# Reading side-chain swaps in a minibinder against a DUF5615 protein

The target is a DUF5615 domain-containing protein.

Target sequence: MPSKKSYIPLYADECFPVPVTTYLKSLGYSIIHAYDQNFIQKSDYFHLFTSKKLKRVLITLDRDFLYYNQVNLDSHPGVIVISSGSATPPHINKICEKLLKNITKNFIKNSLIKATINKITKLKQGVVVSEKFL

Starting minibinder: QINQEELTPDERLFLAFLREVLAEEEAKERRRQRRLGRKMGKKEEFEFYMKVFRKASERFEEAKRRQ

Computed backbone of the complex, before any changes:
């Protein structure tokens, strides 16, 4: 169960697997999926604006965010990119669960987090600024 | 018992205005793109969504003042 101090409210774009959001909700995480809000086929900018306005961390599988230096994350709750060799929901569930147990809102605020099964990488403006092994 | 977070009343109200404004502005943009024969570039796309969110925020704040 997430503690209140480490609780991270999430917004998932349309590429994030719906079964994973269902799993995370069953663990007590607050997550809103773009698909459930009928926000389909929207640009990355739309999702960045939406997540910022809702004060939720954007969670995605879209690796393009890793190289997207046009994104201004100032005053943004942050972005999580799940980087997995397998797109299966059970594998993504495991990465998300490990990640969310090991970060806080303050750690991710104004930043991009790349998460694999073994490592969390924090990026600012496309530059790695820290790493944490899981 | 585990409590799952759901949309707050403010979140629901804002998303309702966002959907309204988005529908209006996307319709205008589709007409513009047909007239011009091209899609938005990255800068135009950013400015489009900035406008949509500004308008939705204005409607949201007005509604909050009337509560």
């Amino acid at each position: 169960m997430p503690s209140k101090k480490s609780y991270i409210p999430l917004y998932a774009d349309e590429c994030f697997p719906v079964p994973v959001t269902t799993y995370l909700k069953s663990l007590g995480y607050s997550i809103i999926h773009a698909y459930d809000q009928n926000f389909i086929q929207k640009s990355d900018y739309f999702h960045l604006f939406t997540s910022k306005k809702l004060k939720r961390v954007l969670i995605t599988l879209d690796r393009d965010f890793l190289y997207y230096n046009q994104v201004n994350l100032d005053s943004h709750p942050g972005v999580i990119v799940i980087s997995s060799g397998s797109a299966t929901p059970p594998h993504i569930n495991k990465i998300c669960e490990k990640l969310l147990k090991n970060i806080t809102k303050n750690f991710i605020k104004n930043s991009l987090i790349k998460a694999t099964i073994n490592k969390i990488t924090k990026l600012k403006q496309g530059v790695v600024v820290s790493e944490k092994f899981l | 018992q585990i409590n799952q977070e759901e949309l707050t009343p403010d979140e629901r109200l804002f998303l309702a205005f966002l959907r309204e404004v988005l529908a209006e502005e996307e319709a205008k943009e589709r007409r513009r793109q047909r007239r011009l024969g091209r899609k938005m570039g990255k800068k135009e796309e950013f400015e489009f969504y900035m406008k949509v969110f500004r308008k939705a925020s204005e409607r949201f704040e007005e509604a909050k003042r009337r509560q």

All structures and outcomes here are computed predictions, with no experimental measurement behind them.

## 1. E5Q/L18R

The starting design is the first reference. Its loop residue E5 only grazes target S30 and R56, while L18, in helix 1, rests on target F46. Is E5Q/L18R positive, negative or null for predicted affinity?

Strongly negative, most likely, so the reference stands. No reliable bound structure emerges. A charged arginine probably suits the aromatic patch poorly, though the effects of the two swaps cannot be separated.

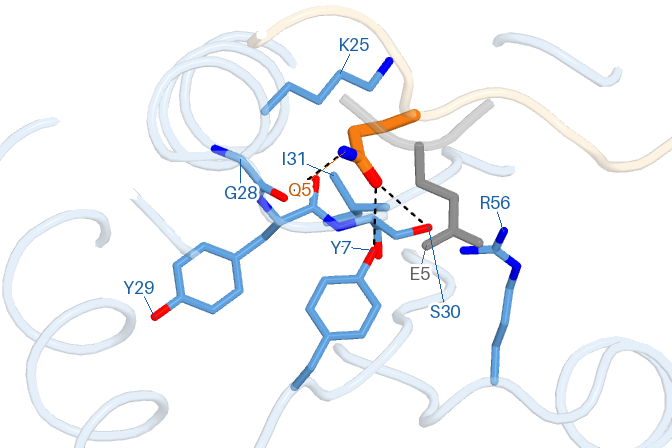
E5Q, with the old side chain in gray, the new in orange, and target residues including K25, S30 and R56 in blue. Here and below, any dashes link polar atoms that lie close in one sampled model; the text counts only contacts that most of the models share.

## 2. E5L/L18F

This candidate puts leucine at binder position 5, near target S30 and R56, and phenylalanine at position 18, where leucine meets target F46. Tighter or looser binding after E5L/L18F?

Much looser, by prediction, and neither swap is kept. The binder cannot be placed with confidence. Position 18 stays hydrophobic, so size or shape may matter there, but E5L could also contribute.

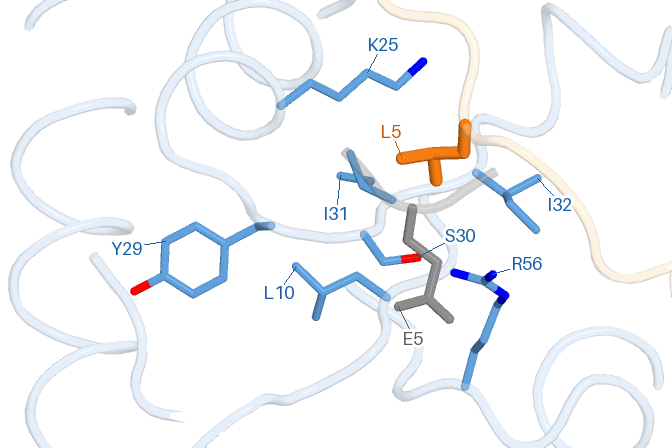
E5L overlaid on the earlier design's pose, near target S30, I32 and R56.

## 3. F53M

In helix 2, binder F53 sits against target F46, F49 and T50. If the reference acquires F53M, which way does binding move?

Sharply upward, the prediction says, and this candidate becomes the reference. M53 keeps those partners and also reaches target K53, which gains a hydrogen bond from binder S57. Flexible methionine may fit this surface better than a rigid ring, letting the helix settle against it.

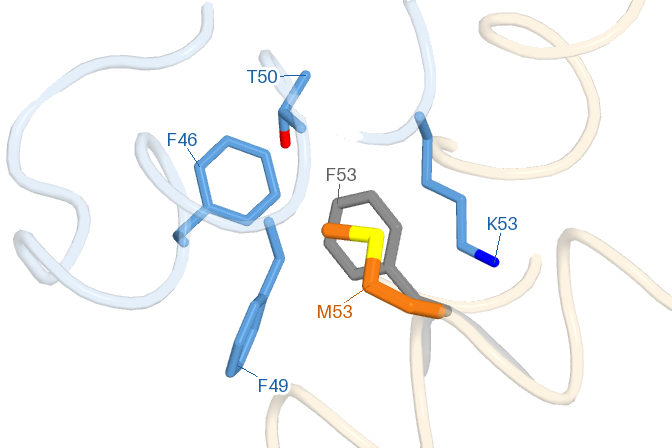
F53M among target F46, F49, T50 and K53.

## 4. L15I/L18M

In helix 1, binder L15 touches target F39 and L54, and binder L18 touches target F39 and F46. Is the L15I/L18M variant a stronger binder?

No, it is predicted to be far weaker and is set aside. I15 adds target Q37 and M18 adds target T50. However, binder M53 loses target T50 and K53, and binder R19 trades its packing on target F39 for a hydrogen bond to the Q37 backbone. Even conservative swaps can apparently disturb the packing around them.

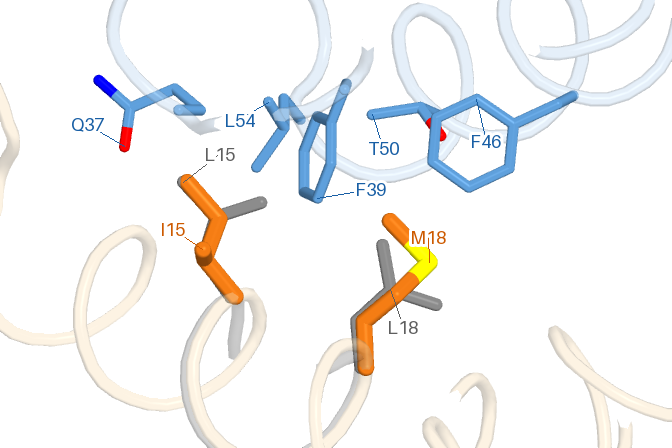
L15I/L18M with target Q37, F39, F46, T50 and L54.

## 5. E11F/L22R

Binder E11 lies against target L54 and forms a salt bridge with target R56. Farther along helix 1, L22 contacts target F46. How does E11F/L22R rate for affinity: positive, negative or null?

Strongly negative in the prediction, so the reference holds. The complex is too uncertain to read contacts from. Removing a charge pair and bringing a charge to a hydrophobic contact are both plausible costs.

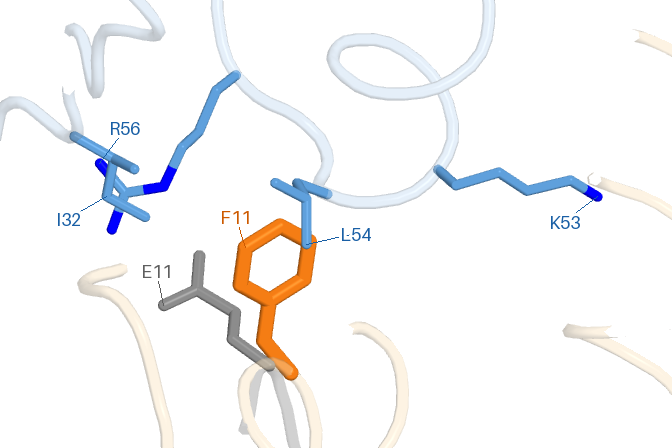
E11F overlaid on the earlier design's pose, with target I32, K53, L54 and R56.

## 6. E26Y

Binder E26, in helix 1, makes a salt bridge with target K42. Does E26Y tighten or loosen binding?

It loosens predicted binding and is dropped. Y26 still lies against that lysine, but a neutral ring probably cannot replace the attraction between opposite charges.

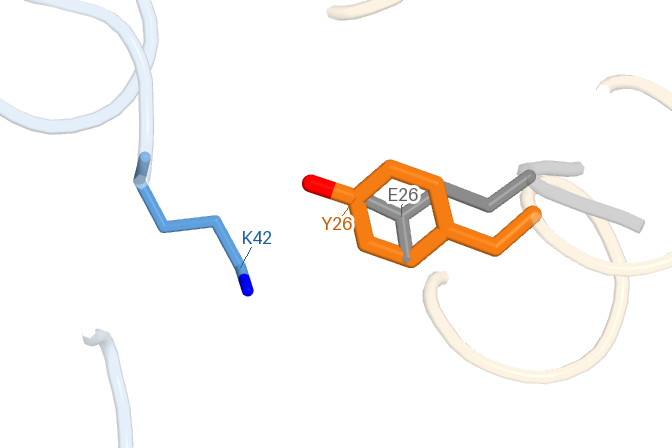
E26Y beside target K42.

## 7. S57R

Binder S57, in helix 2, hydrogen-bonds to target K53. Suppose the reference takes on S57R: where does binding go?

Downward, as modelled, so serine stays. R57 brings a positive charge close to target K53, and repulsion in place of a hydrogen bond likely explains the loss. A new hydrogen bond from binder R19 to target Q37 does not make up for it.

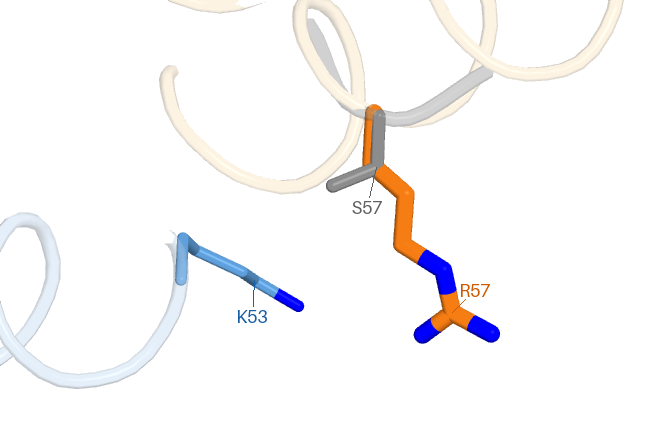
S57R beside target K53.

## 8. F14S/L22F

On binder helix 1, F14 leans on target K53 and L22 on target F46. Does F14S/L22F make a stronger binder?

No, it is predicted to bind far more weakly, and the reference is unchanged. S14 hardly reaches target K53, while F22 contacts target K42 and F46. Some contacts appear elsewhere, but binder E26 loses its salt bridge, and binder E45 and M53 lose their packing against target S43 and K53, respectively. The missing ring at 14, the added bulk at 22, or both may be responsible.

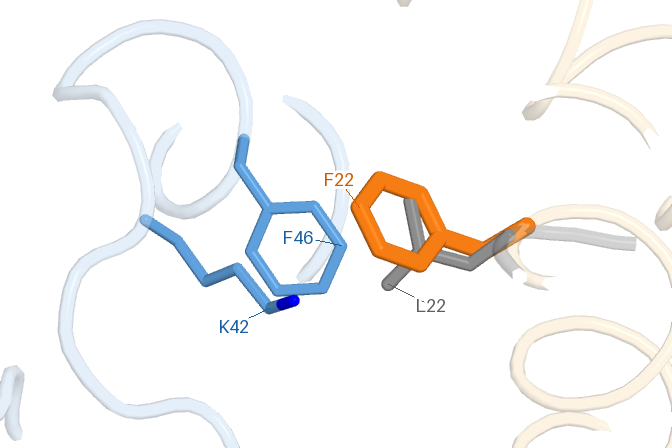
L22F with target K42 and F46.

## 9. L22M

Here binder L22, which rests on target F46, changes alone. Is L22M positive, negative or null for computed affinity?

Negative, most likely, so leucine remains. M22 touches the same ring, and the contacts do not explain the drop. Leucine's branched shape may simply fit better.

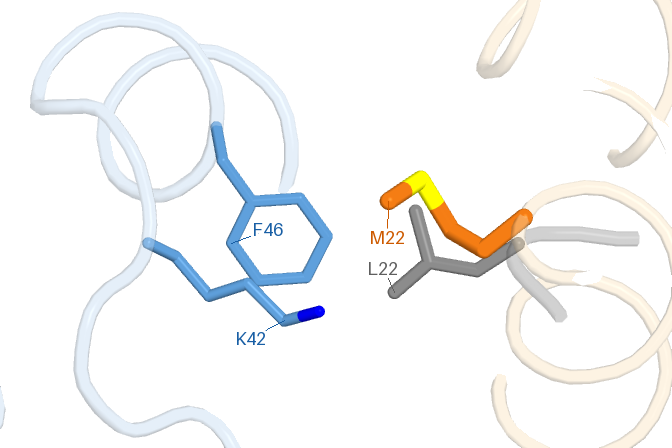
L22M with target K42 and F46.

## 10. F46V

The binder's own F46, in helix 2, lies against target Y45 and F49. Tighter or looser after F46V?

Neither, really: predicted binding is about the same, and the swap is not adopted. V46 reaches both target rings, suggesting that a smaller hydrophobic side chain is enough here.

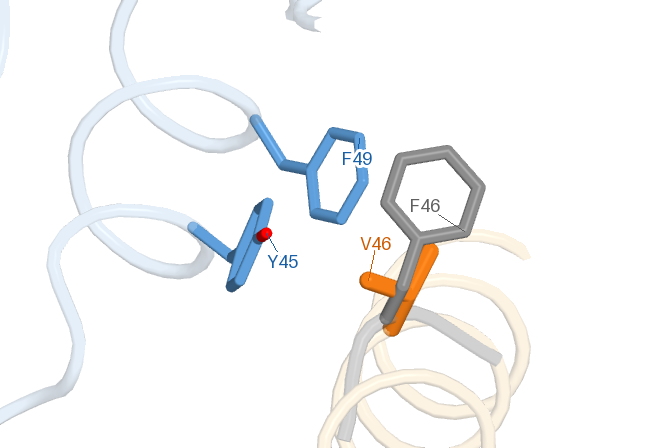
Binder F46V with target Y45 and F49.

## 11. E26Q/M50I

Binder E26 pairs with target K42, while binder M50, in helix 2, contacts target F49. Were the reference to acquire E26Q/M50I, which direction would binding move?

Downward, by prediction, and the pair is left behind. Q26 only brushes the lysine, I50 still meets target F49, and binder R19 gains a hydrogen bond to target Q37. The lost salt bridge is a likely cause, as with E26Y, although M50I may share the cost.

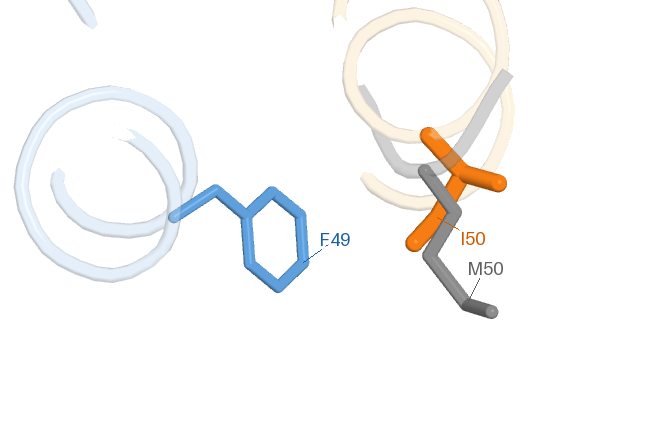
M50I beside target F49.

## 12. I2Y

Binder I2, in the N-terminal loop, touches target Q37 and N38. Is the I2Y variant a stronger binder?

No, it is expected to bind about as well, and the reference stays. Y2 makes no lasting target contact, while binder R19 bonds to target Q37 and binder L22 reaches target K42. Either the isoleucine contributes little or these gains offset its loss.

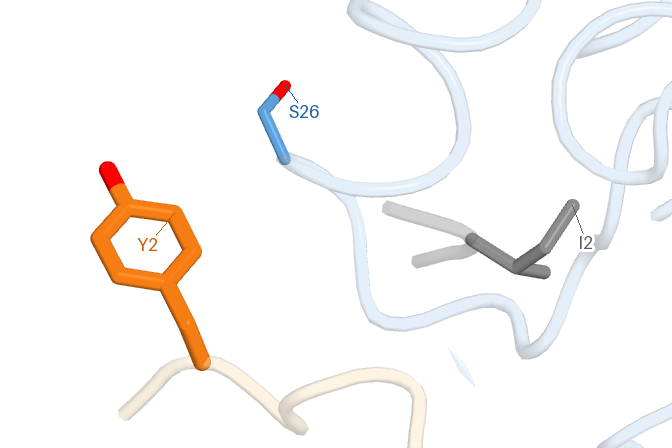
I2Y with target S26, the old binder overlaid on the new pose.

## 13. E6A

In the same loop, binder E6 skims target K25, I31, I32 and R56. Would you rate E6A positive, negative or null for predicted affinity?

Null, most likely, and it is not carried forward. A6 retains only a faint contact with target R56. The glutamate side chain seems to add little.

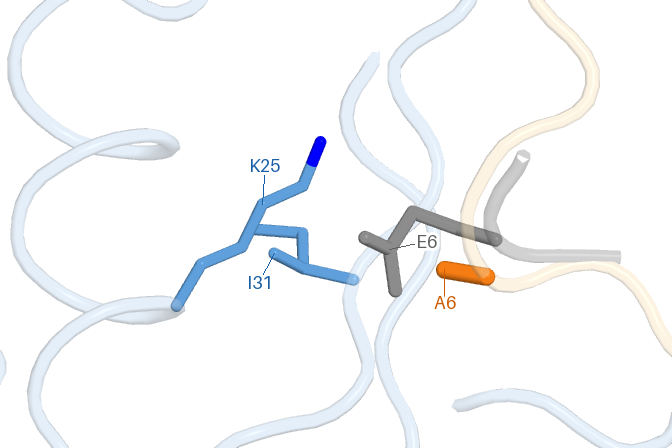
E6A with target K25 and I31.

## 14. L18Y/E45F

Binder L18 nestles against target F39 and F46. In helix 2, binder E45 touches target S43 and Y45 and hydrogen-bonds to that serine. Is binding tighter or looser with L18Y/E45F?

Far looser, as computed, so the reference is retained. No dependable binding arrangement is found. Tyrosine may crowd position 18, and the phenylalanine side chain cannot supply the hydrogen bond at 45, but neither effect is isolated.

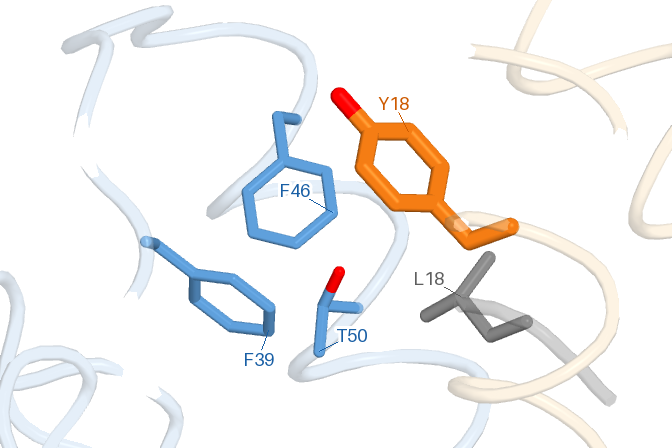
L18Y with target F39, F46 and T50.

## 15. Y49R

Binder Y49, in helix 2, spans target S43, F46 and F49. If Y49R enters the reference, which way does binding shift?

Steeply downward in the prediction, so tyrosine stays. This swap alone leaves the binder without a trustworthy placement. The target's phenylalanines probably need a ring to pack with, and a flexible, charged arginine serves them poorly.

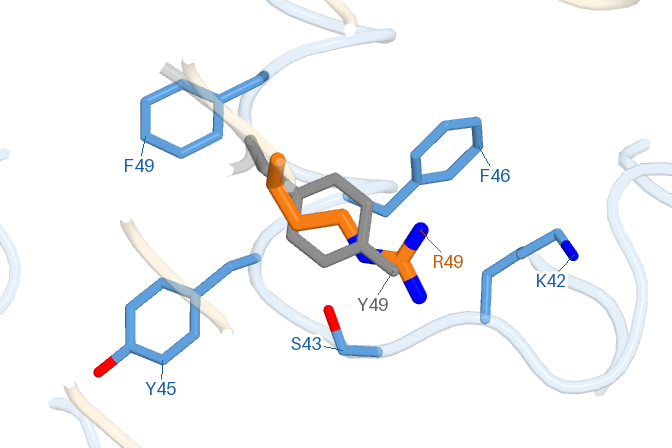
Y49R with target S43, Y45, F46 and F49.

## 16. R19Y

Binder R19, in helix 1, lies along target F39. Does the R19Y variant bind more strongly?

No, its predicted binding is weaker, and arginine is kept. Y19 maintains that contact and adds a hydrogen bond to the backbone of target Q37, so the contacts offer no clear reason for the decline.

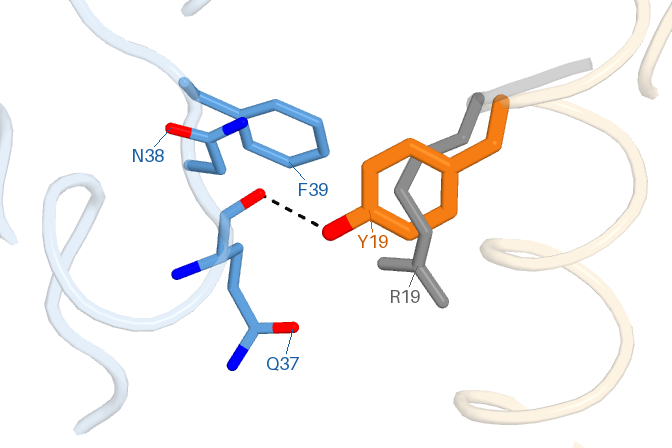
R19Y with target Q37, N38 and F39.

## 17. E6D/L7A

In the binder's loop, E6 lightly touches target K25, I31, I32 and R56, and its neighbor L7 rests on target I32. Is E6D/L7A positive, negative or null for modelled affinity?

Positive, most likely, and this candidate becomes the reference. D6 sits against target K25 and S30, makes backbone hydrogen bonds with target S30 and R56, and bonds to the backbone of target I31. A7 keeps target I32, which binder L15 now reaches too, and binder R19 bonds to target Q37. The shorter side chains may let the loop lie closer, though neither swap can be credited alone.

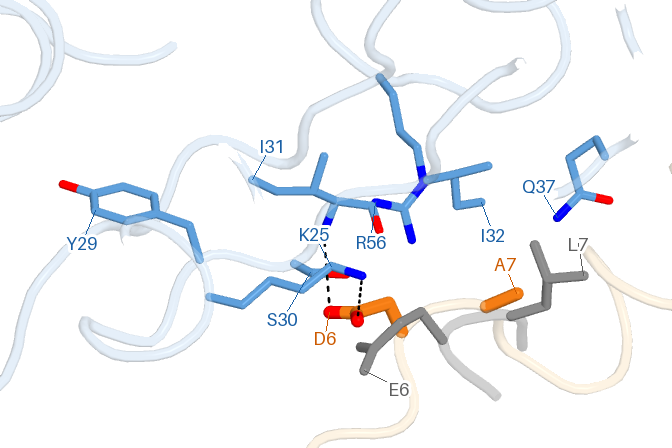
E6D/L7A with target K25, S30, I31, I32 and R56.

## 18. L18S

In the new reference, binder L18 contacts target F39, F46 and T50. Tighter or looser binding after L18S?

Much looser, by prediction, so leucine is retained. S18 scarcely reaches target F39. Binder M53 also loses target T50 and K53, and binder D6 loses its backbone bond to target S30. A small polar residue likely leaves a gap in the hydrophobic patch, with effects that spread across the interface.

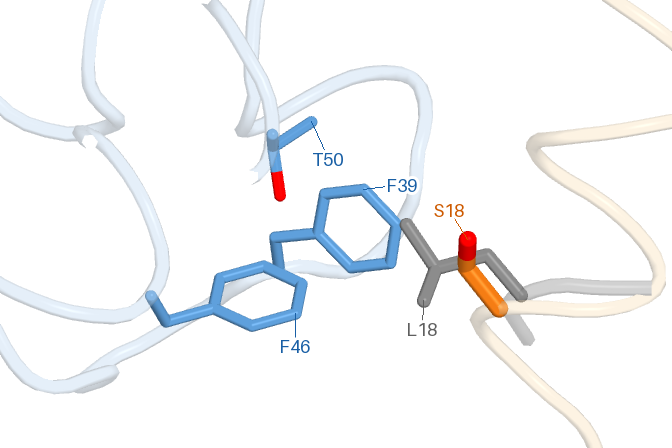
L18S with target F39, F46 and T50.

## 19. K42R

The binder's own K42, in helix 2, makes only glancing contact with target Y45 and Y68. With K42R added to the reference, where does binding move?

Probably nowhere: predicted binding stays about flat, and the reference stands. R42 hydrogen-bonds to both tyrosines and lies against target Y45. These bonds may do little more than replace bonds to water.

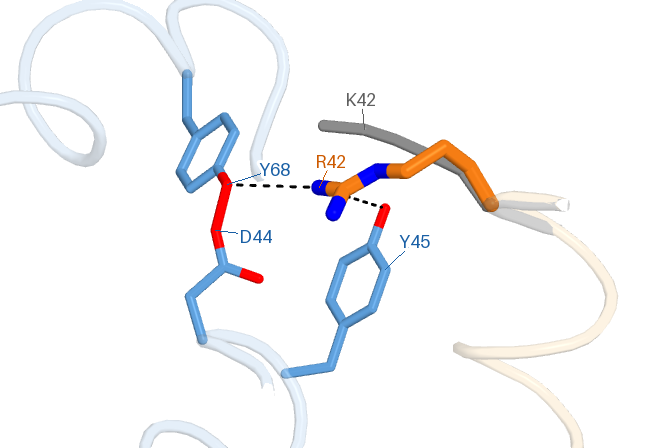
Binder K42R with target D44, Y45 and Y68.

## What the target asks of a binder

The best design overall is candidate 17, which carries E6D/L7A/F53M and is predicted to bind far better than the start, with a confidently modelled interface.

Final sequence: QINQEDATPDERLFLAFLREVLAEEEAKERRRQRRLGRKMGKKEEFEFYMKVMRKASERFEEAKRRQ

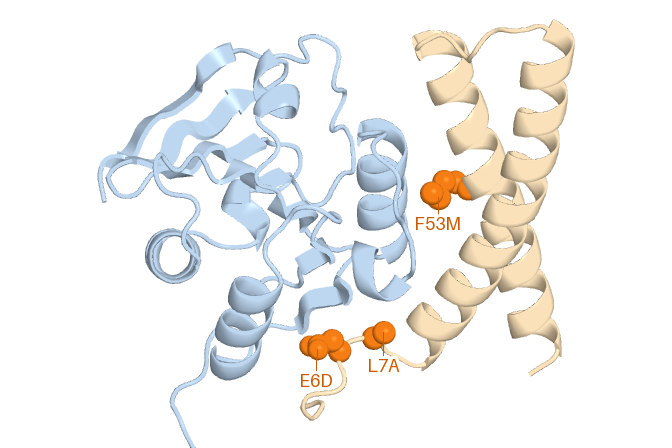
The final complex, with the target in pale blue, the binder in pale orange and the E6D/L7A/F53M side chains as orange spheres.

The predictions favor a closely fitted hydrophobic face over target F39, F46, F49 and T50. On the binder, that means leucine at 18 and 22, tyrosine at 49, and methionine in preference to phenylalanine at 53. Binder F14, L15 and M50 extend this face, although they change only in paired swaps, so their separate importance is uncertain. At binder position 19, arginine fares better than tyrosine.

Around that core, the predictions favor polar partners for the target's basic residues: binder S57 for target K53, probably binder E11 for target R56, and glutamate at 26, although its salt bridge to target K42 is not among the final design's contacts. In the binder's loop, the short pair D6 and A7 suits the target strand from S30 to I32. Binder positions 2, 42 and 46 tolerate the swaps tried, and extra contacts alone do not ensure better predicted binding.

The changes to avoid, by these predictions, are a small polar residue at binder position 18 (and probably any reshaping there), arginine in place of the ring at 49, removal of the negative charge at 26, and a positive charge beside target K53.